Student: What surface does this nanobody cover on its target, an iron chaperone from Lactococcus?

Tutor: A helical patch where hydrophobic side chains lie among polar and charged ones. Every structure and outcome we discuss is a computed prediction, not a laboratory measurement.

Student: The target sequence is: MTAEDYYATLDSSQDPHVLALRKLIMENAQVEELIAWSMPTFKLKATGKNFLSIKATKKFVSLYIFQDKGGDSVQQEIIFDTFKDYAPSTGGGGQMITVRFDYKKNLPEQLLKDFIQFQVKAVTEK

The starting binder is: QVQLQESGGGLVQPGGSLRLSCAASGTNSIIYLIGWYRQAPGKERELVASIFLSGFAMYAESVEGRFTISRDNVKNTLYLQMNSLKPEDTAMYYCRDFGGDSWGQGTQVTVSS

The two are predicted to dock like this:
């Protein structure tokens, strides 16, 4: 399955948010897009590591934010504060933080742009 | 690496106001997220407010409605307007660039009658 195959499965309720989120990621980070865990996964070119993943569900799109093992507690606090209204949770044994964007609400595009740009700097300049 | 210099601290009576500034210099890199921490004597340092490049601001519950963070992206300066000050706001206030993990040296705010 290619990333394009994944996006081709989306219905009209999912398309606006999922495709906008993909565009925000591709425009604000130097990434390679691939399929991992049956989802679009973005590896940051500067580090070669997983940076973000997208999962379309029936009611919302999830953004998975990858953390290095032994991640910075300040970084985690920033993510939870930034996305406090978007149901943040930890997952993957503490390796990632998940945030969720309900299809019935506007995608916070400026906030996402701000966060992606910040996160690229935070993981490449440490 | 960015150099951060705080200013604007001082002694003020309860109910008063102060405006802190943090000048950023010494870097060509964009500062995407910057904010204020404070540390009172005998307490752990706590995040007070932060602001993204776009102007999106976040506040600790204890200061929301009383403090306003802002930034001037032309001057590379961060501000904290502190209104309705309380004795509990007494602390050393530090500016932090989160992306580069840089800190200023701090400016003292003392709220006392």
């Amino acid at each position: 399955m290619t990333a394009e195959d994944y996006y081709a499965t989306l219905d009209s309720s999912q398309d606006p948010h999922v495709l906008a989120l993909r565009k925000l990621i591709m425009e604000n980070a130097q990434v390679e897009e691939l399929i991992a865990w049956s989802m679009p996964t973005f590896k940051l070119k500067a580090t070669g590591k997983n940076f973000l993943s997208i999962k379309a569900t029936k009611k919302f799109v999830s953004l998975y934010i990858f953390q290095d093992k032994g991640g910075d507690s300040v970084q985690q606090e920033i993510i939870f504060d930034t996305f406090k209204d978007y149901a943040p949770s930890t997952g993957g044994g503490g390796q990632m933080i998940t945030v969720r964007f309900d299809y019935k609400k506007n995608l916070p595009e400026q906030l996402l742009k701000d966060f992606i740009q910040f996160q690229v700097k935070a993981v490449t300049e440490k | 690496q960015v150099q951060l210099q705080e200013s604007g601290g001082g002694l003020v009576q309860p109910g008063g106001s102060l405006r802190l500034s943090c000048a950023a210099s010494g870097t060509n890199s964009i500062i995407y997220l910057i904010g204020w921490y404070r540390q009172a004597p005998g307490k752990e340092r706590e995040l007070v407010a932060s602001i993204f490049l776009s102007g999106f601001a976040m506040y600790a519950e204890s200061v929301e409605g009383r403090f306003t963070i802002s930034r001037d992206n032309v001057k590379n300066t961060l501000y904290l307007q502190m209104n309705s000050l309380k004795p509990e706001d007494t602390a050393m206030y530090y500016c932090r660039d989160f992306g580069g993990d840089s800190w200023g040296q701090g400016t003292q705010v003392t709220v006392s009658s």

How do they meet?

Tutor: Numbering sequentially along each chain, the binder's CDR1 reaches the target's Ile78, Gln117, Phe118 and Lys121. CDR2 covers Asp81, Thr82 and a helical face from Gln110 to Phe118, while CDR3 meets Val74, Ile78, Phe118 and Lys121. Each variant is built on, and compared with, the best design so far, called the reference.

Student: True or false: Y32F makes the binder weaker.

Tutor: False; predicted binding barely shifts, so the reference stays. In CDR1, Phe32 rests against the target's Gln117, Phe118 and Lys121 just as Tyr32 does, suggesting that the hydroxyl adds little here.

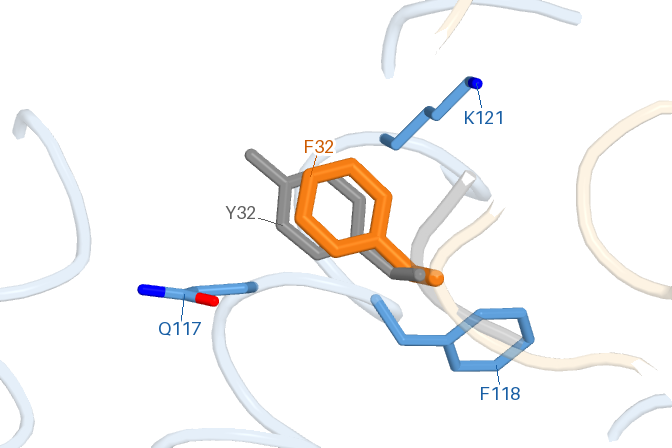
Y32F beside the target's Gln117, Phe118 and Lys121, with the old side chain gray, the new one orange and target residues blue. Throughout, dashed lines are the polar contacts of just the one model drawn; the discussion ignores those that don't recur across predictions.

Student: Is I30W+Y32K a gain-of-affinity change?

Tutor: No, predicted affinity falls sharply, and no reliable pose emerges. In the reference, the binder's Ile30 backbone hydrogen-bonds to the target's Lys121. Tryptophan might crowd that spot, and lysine swaps a packing ring for a positive charge near Lys121, but their effects cannot be separated.

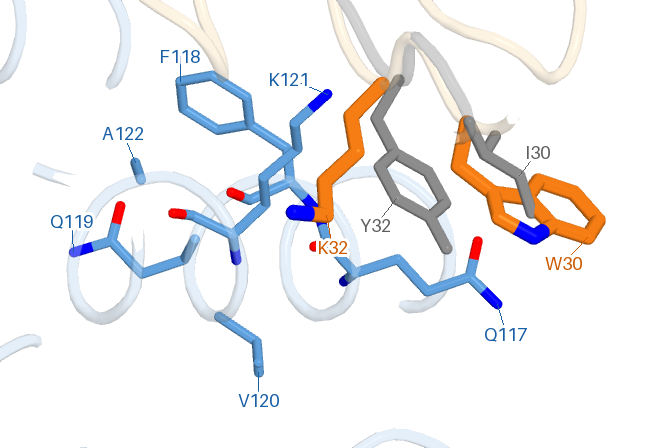
I30W+Y32K laid onto the reference pose, near the target's Gln117, Phe118 and Lys121.

Student: Rate M58Y as positive, negative or null for affinity.

Tutor: Strongly negative, by prediction. Met58 in CDR2 lies against the target's Asp81 and Thr82, whereas the tyrosine variant finds no convincing placement. Its hydroxyl-tipped ring may be hard to accommodate.

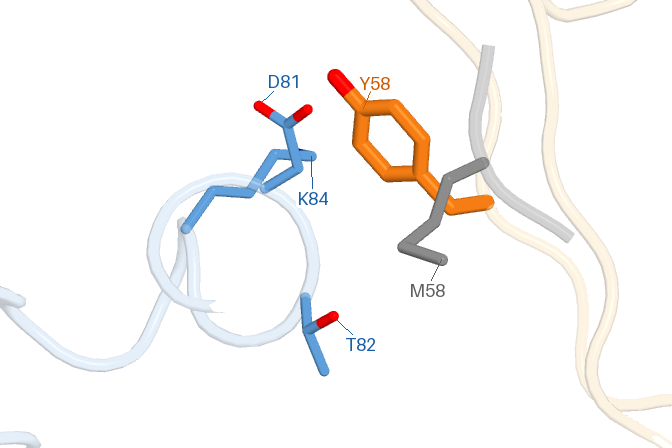
M58Y near the target's Asp81, Thr82 and Lys84.

Student: True or false: L33K weakens binding.

Tutor: True, it is predicted to be weaker. Leu33 in CDR1 nestles against the target's Ile78 and Phe118. Lysine keeps Phe118 and gains a salt bridge to Asp81 and a hydrogen bond to Thr82, but gives up Ile78. The binder's Phe52 also loses the target's Phe118. The new polar bonds apparently cannot repay the lost hydrophobic packing.

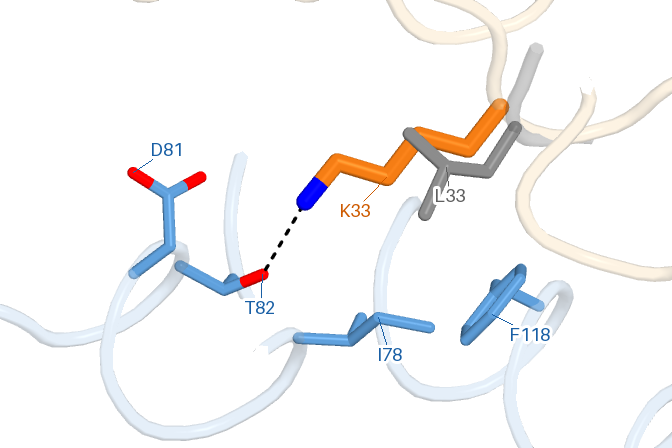
L33K with the target's Ile78, Asp81, Thr82 and Phe118.

Student: Does F98L gain affinity?

Tutor: Yes, predicted affinity improves, and this becomes the reference. Phe98 in CDR3 touches the target's Ile78 and Phe118, while the smaller leucine keeps only Ile78. The contacts alone do not explain the gain.

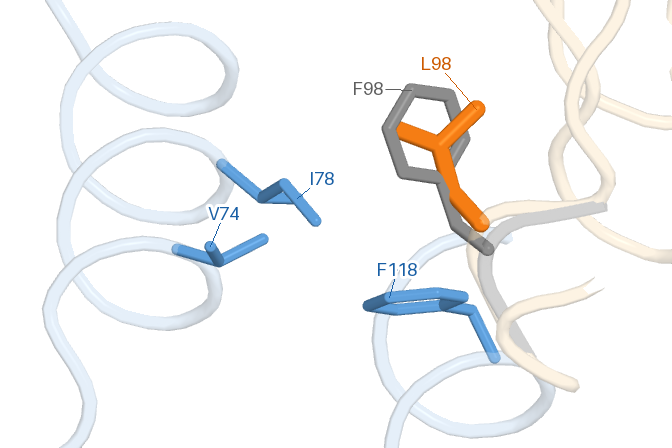
F98L with the target's Val74, Ile78 and Phe118.

Student: How would you rate L33I?

Tutor: Heavily negative in the prediction, with no dependable pose. Isoleucine is as hydrophobic as leucine but branches closer to the backbone, so the fit against the target's Ile78 and Phe118 probably depends on shape too.

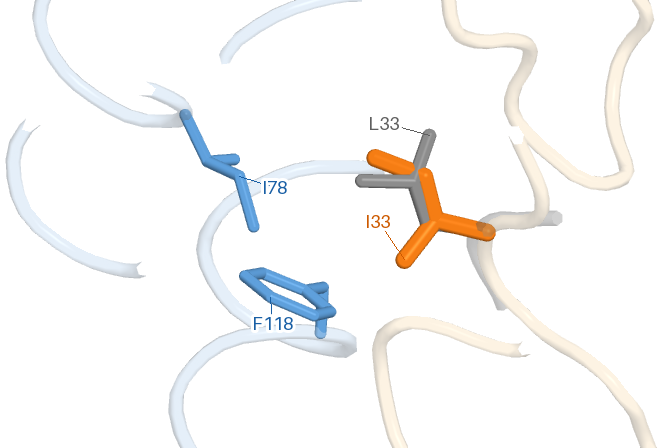
L33I near the target's Ile78 and Phe118.

Student: True or false: M58F makes a weaker binder.

Tutor: False; computed binding is about the same, and Met58 stays. Phenylalanine keeps the target's Asp81 and Thr82 and adds Leu111, while the binder's Phe56 picks up the target's Gln110. A ring evidently fits, which points to tyrosine's hydroxyl as the earlier problem, although the reference has since changed.

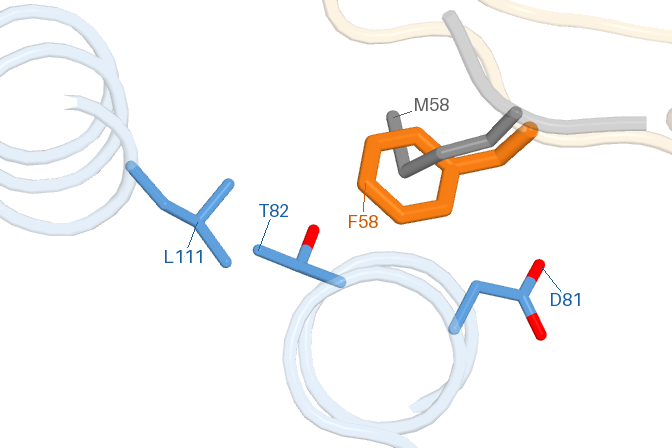
M58F with the target's Asp81, Thr82 and Leu111.

Student: Is L33G+S54K a gain for affinity?

Tutor: No, it lowers predicted affinity. The binder adopts a different pose, with Gly33 making no lasting contact. Ser54 in CDR2 normally touches the target's Gln110 and hydrogen-bonds to Asp114; Lys54 instead lies against Asp81 and Lys84, with a backbone hydrogen bond to Asp81. Either mutation could drive the move.

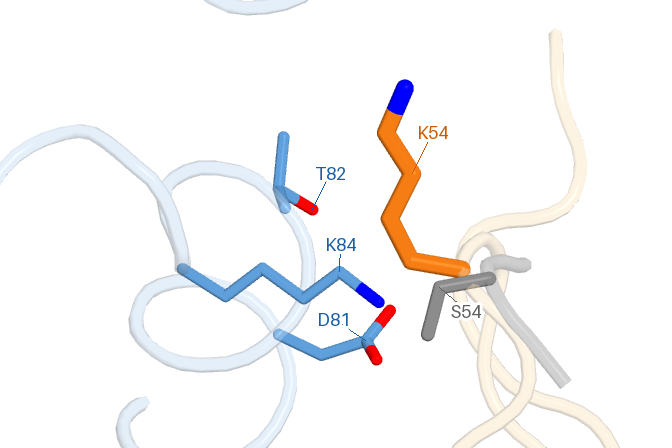
S54K near the target's Asp81, Thr82 and Lys84, with the reference binder laid onto the new pose.

Student: Positive, negative or null for F52N?

Tutor: Negative, with a large predicted loss and no settled pose. Phe52 in CDR2 sits among the target's Thr82, Leu111, Asp114, Phe115 and Phe118. Small, polar asparagine presumably cannot fill that largely hydrophobic pocket.

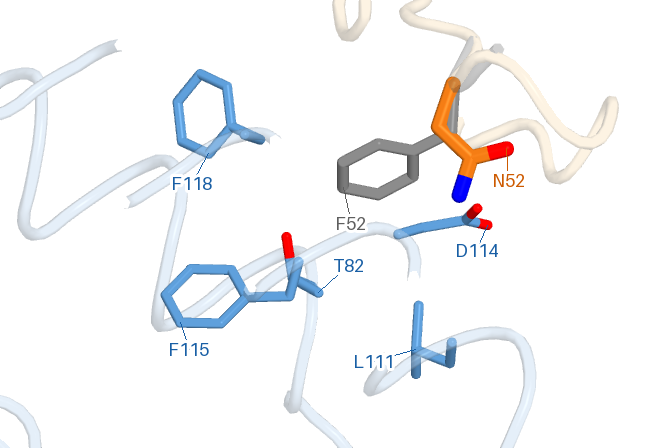
F52N laid onto the reference pose, among the target's Thr82, Leu111, Asp114, Phe115 and Phe118.

Student: True or false: F52R+F56W weakens the binder.

Tutor: True, modelled binding weakens. The pose changes, and Arg52 leaves the pocket to form a salt bridge with the target's Glu77 and touch Asp81. The binder's Phe56 leans on the target's Leu111, but Trp56 has no stable partner. A charge seems ill suited to the pocket, though neither mutation is tested alone.

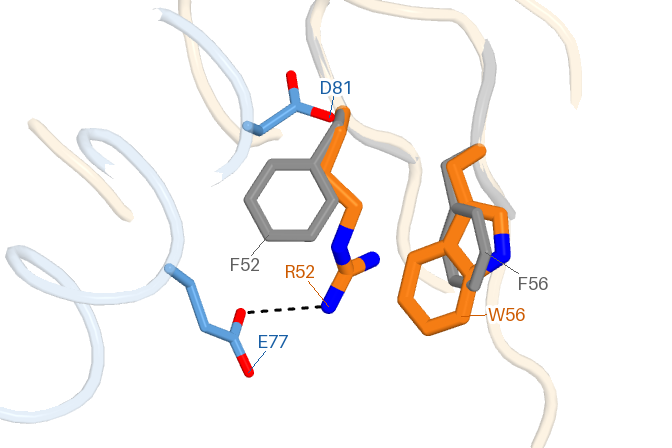
F52R+F56W with the target's Glu77 and Asp81, the reference binder laid onto the new pose.

Student: Does I31T improve affinity?

Tutor: No, predicted affinity drops. Both isoleucine and the more polar threonine only graze the target's Lys121 from CDR1, so the contacts leave this loss unexplained.

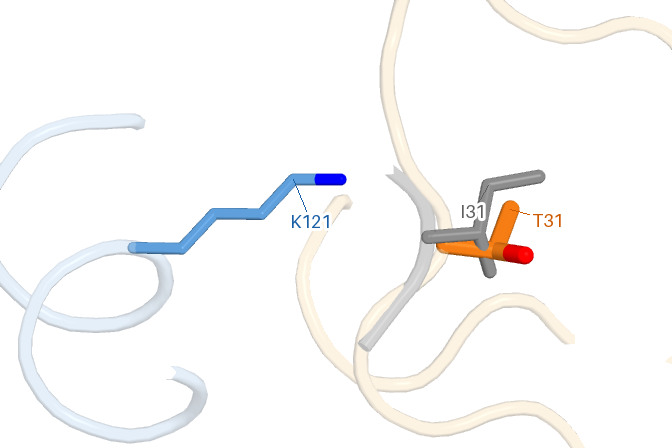
I31T near the target's Lys121.

Student: What is your rating for L33Y+S54R?

Tutor: Very negative, as computed, and the binder has no clear placement. Tyrosine may be too bulky for leucine's place against the target's Ile78 and Phe118, and arginine too long for serine's beside Asp114. The blame cannot be divided.

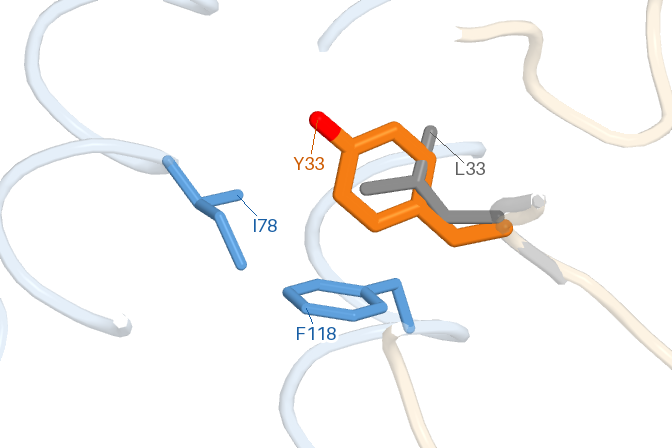
L33Y laid onto the reference pose, near the target's Ile78 and Phe118.

Student: True or false: Y32A makes binding weaker.

Tutor: True, it is predicted to be much weaker. Alanine keeps the target's Phe118 but loses Gln117 and Lys121. The binder's Leu47 and Tyr59 gain contacts with the target's Asp81 and Lys84 respectively, without making up the loss. Since phenylalanine is tolerated here, the ring appears to be what counts.

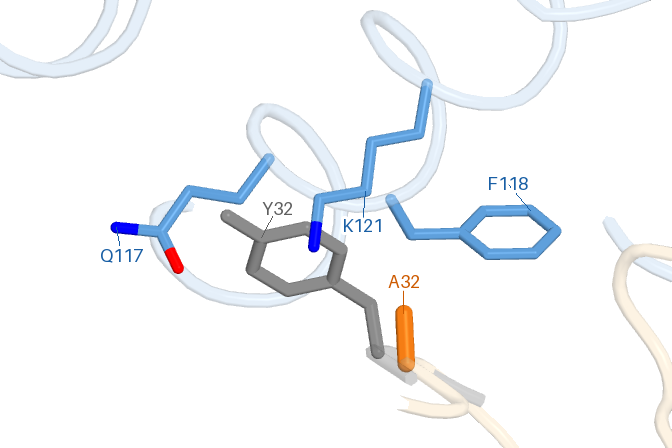
Y32A with the target's Gln117, Phe118 and Lys121.

Student: Is S54T a gain-of-affinity mutation?

Tutor: No, predicted affinity falls steeply. Threonine still hydrogen-bonds to the target's Asp114 and now packs against it, but loses Gln110. Its extra methyl may crowd a tight spot, though such modest contact changes hardly account for so large a drop.

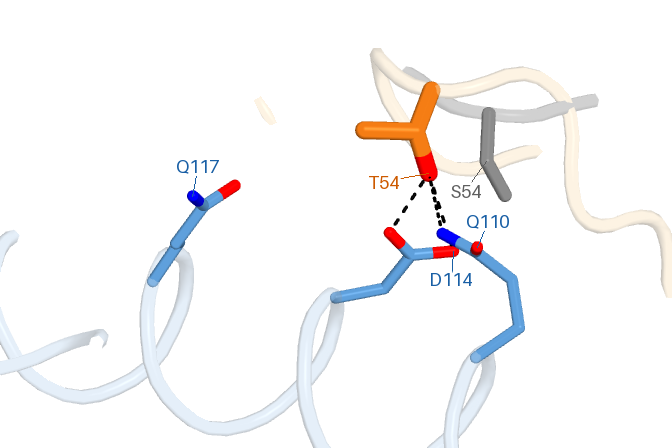
S54T with the target's Gln110, Asp114 and Gln117.

Student: Rate F52W for affinity.

Tutor: Positive, according to the prediction, and it joins Leu98 in the new reference. Tryptophan keeps all of phenylalanine's pocket contacts and adds a hydrogen bond to the target's Thr82. The binder's Ser54 also gains a backbone hydrogen bond to the target's Asp114. The larger ring plausibly fills the pocket while offering its NH to the polar rim.

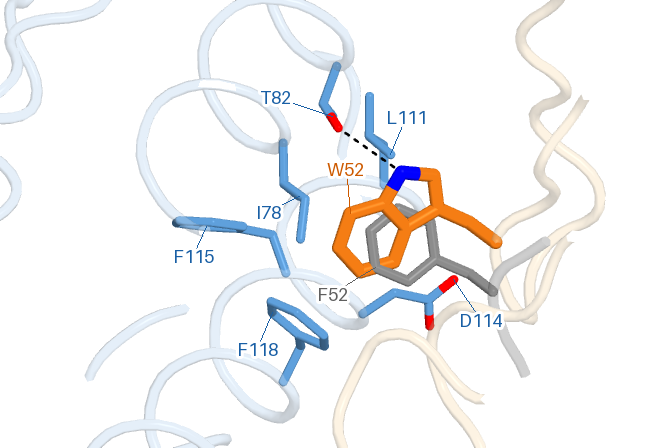
F52W among the target's Ile78, Thr82, Leu111, Asp114, Phe115 and Phe118.

Student: True or false: S54P gives a weaker binder.

Tutor: True, predicted binding is far weaker, with no trustworthy pose. Proline has neither a hydroxyl nor a backbone NH, so it likely forfeits both hydrogen bonds to the target's Asp114, and it may distort the loop.

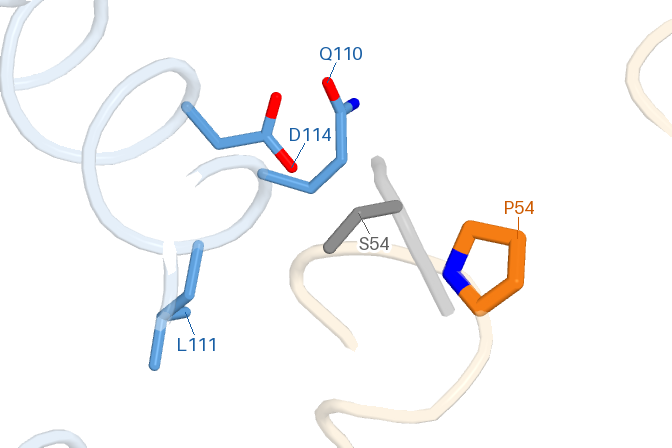
S54P laid onto the reference pose, near the target's Gln110, Leu111 and Asp114.

Student: Does S29K+I30V raise affinity?

Tutor: No, it reduces computed affinity. In CDR1, Lys29 only brushes the target's Lys121, as serine does, and barely reaches Glu125. Val30 lacks Ile30's backbone hydrogen bond to Lys121. Either mutation might nudge the loop away from that bond.

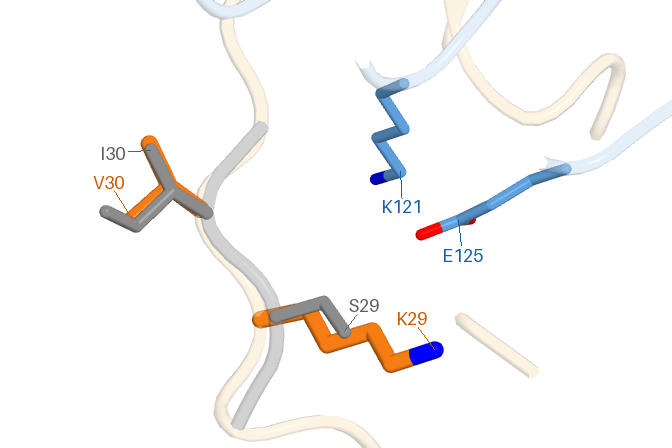
S29K+I30V near the target's Lys121 and Glu125.

Student: Is L98F+G99D positive, negative or null?

Tutor: Positive in the prediction, so it becomes the reference. In CDR3, the restored Phe98 again touches the target's Phe118 as well as Ile78. Where Gly99 only skims Phe118, Asp99 packs against Phe118 and Lys121 and forms a salt bridge with Lys121. That charge pairing is a plausible contributor, especially as leucine beat phenylalanine earlier, but Asp99 is never tested alone.

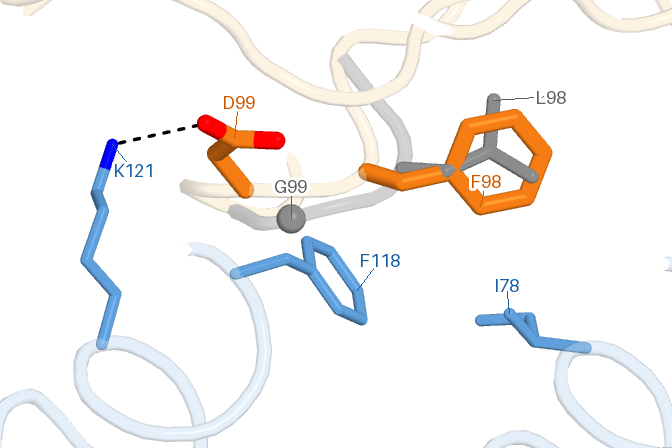
L98F+G99D with the target's Ile78, Phe118 and Lys121.

Student: Which design is best overall?

Tutor: This latest reference, which differs from the start only by F52W+G99D. It has a confidently modelled interface and is predicted to bind far better than the starting design.

Its sequence is: QVQLQESGGGLVQPGGSLRLSCAASGTNSIIYLIGWYRQAPGKERELVASIWLSGFAMYAESVEGRFTISRDNVKNTLYLQMNSLKPEDTAMYYCRDFDGDSWGQGTQVTVSS

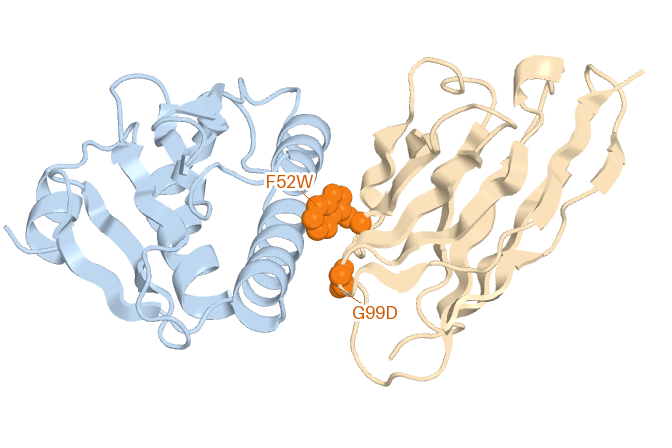
The final complex, with the target pale blue, the binder pale orange and side chains that differ from the start as orange spheres.

Student: So what does this target want from a binder?

Tutor: The predictions favor covering its hydrophobic patch of Ile78, Leu111, Phe115 and Phe118 while pairing with the polar residues around it. On the binder, that means a large aromatic at 52, preferably tryptophan bonding to the target's Thr82, with leucine at 33 and an aromatic ring at 32. Ser54 suits the target's Asp114, and the target's Lys121 is met by the binder's Ile30 backbone and Asp99, the latter favored together with Phe98. Position 58 accepts methionine or phenylalanine, and Ile31 is worth keeping.

They disfavor small polar or charged side chains at 52, alanine at 32 and tyrosine at 58. Every replacement tried at 33 or 54, alone or paired, fares worse, even the conservative ones. Above all, avoid trading the central hydrophobic packing for a salt bridge at its edge.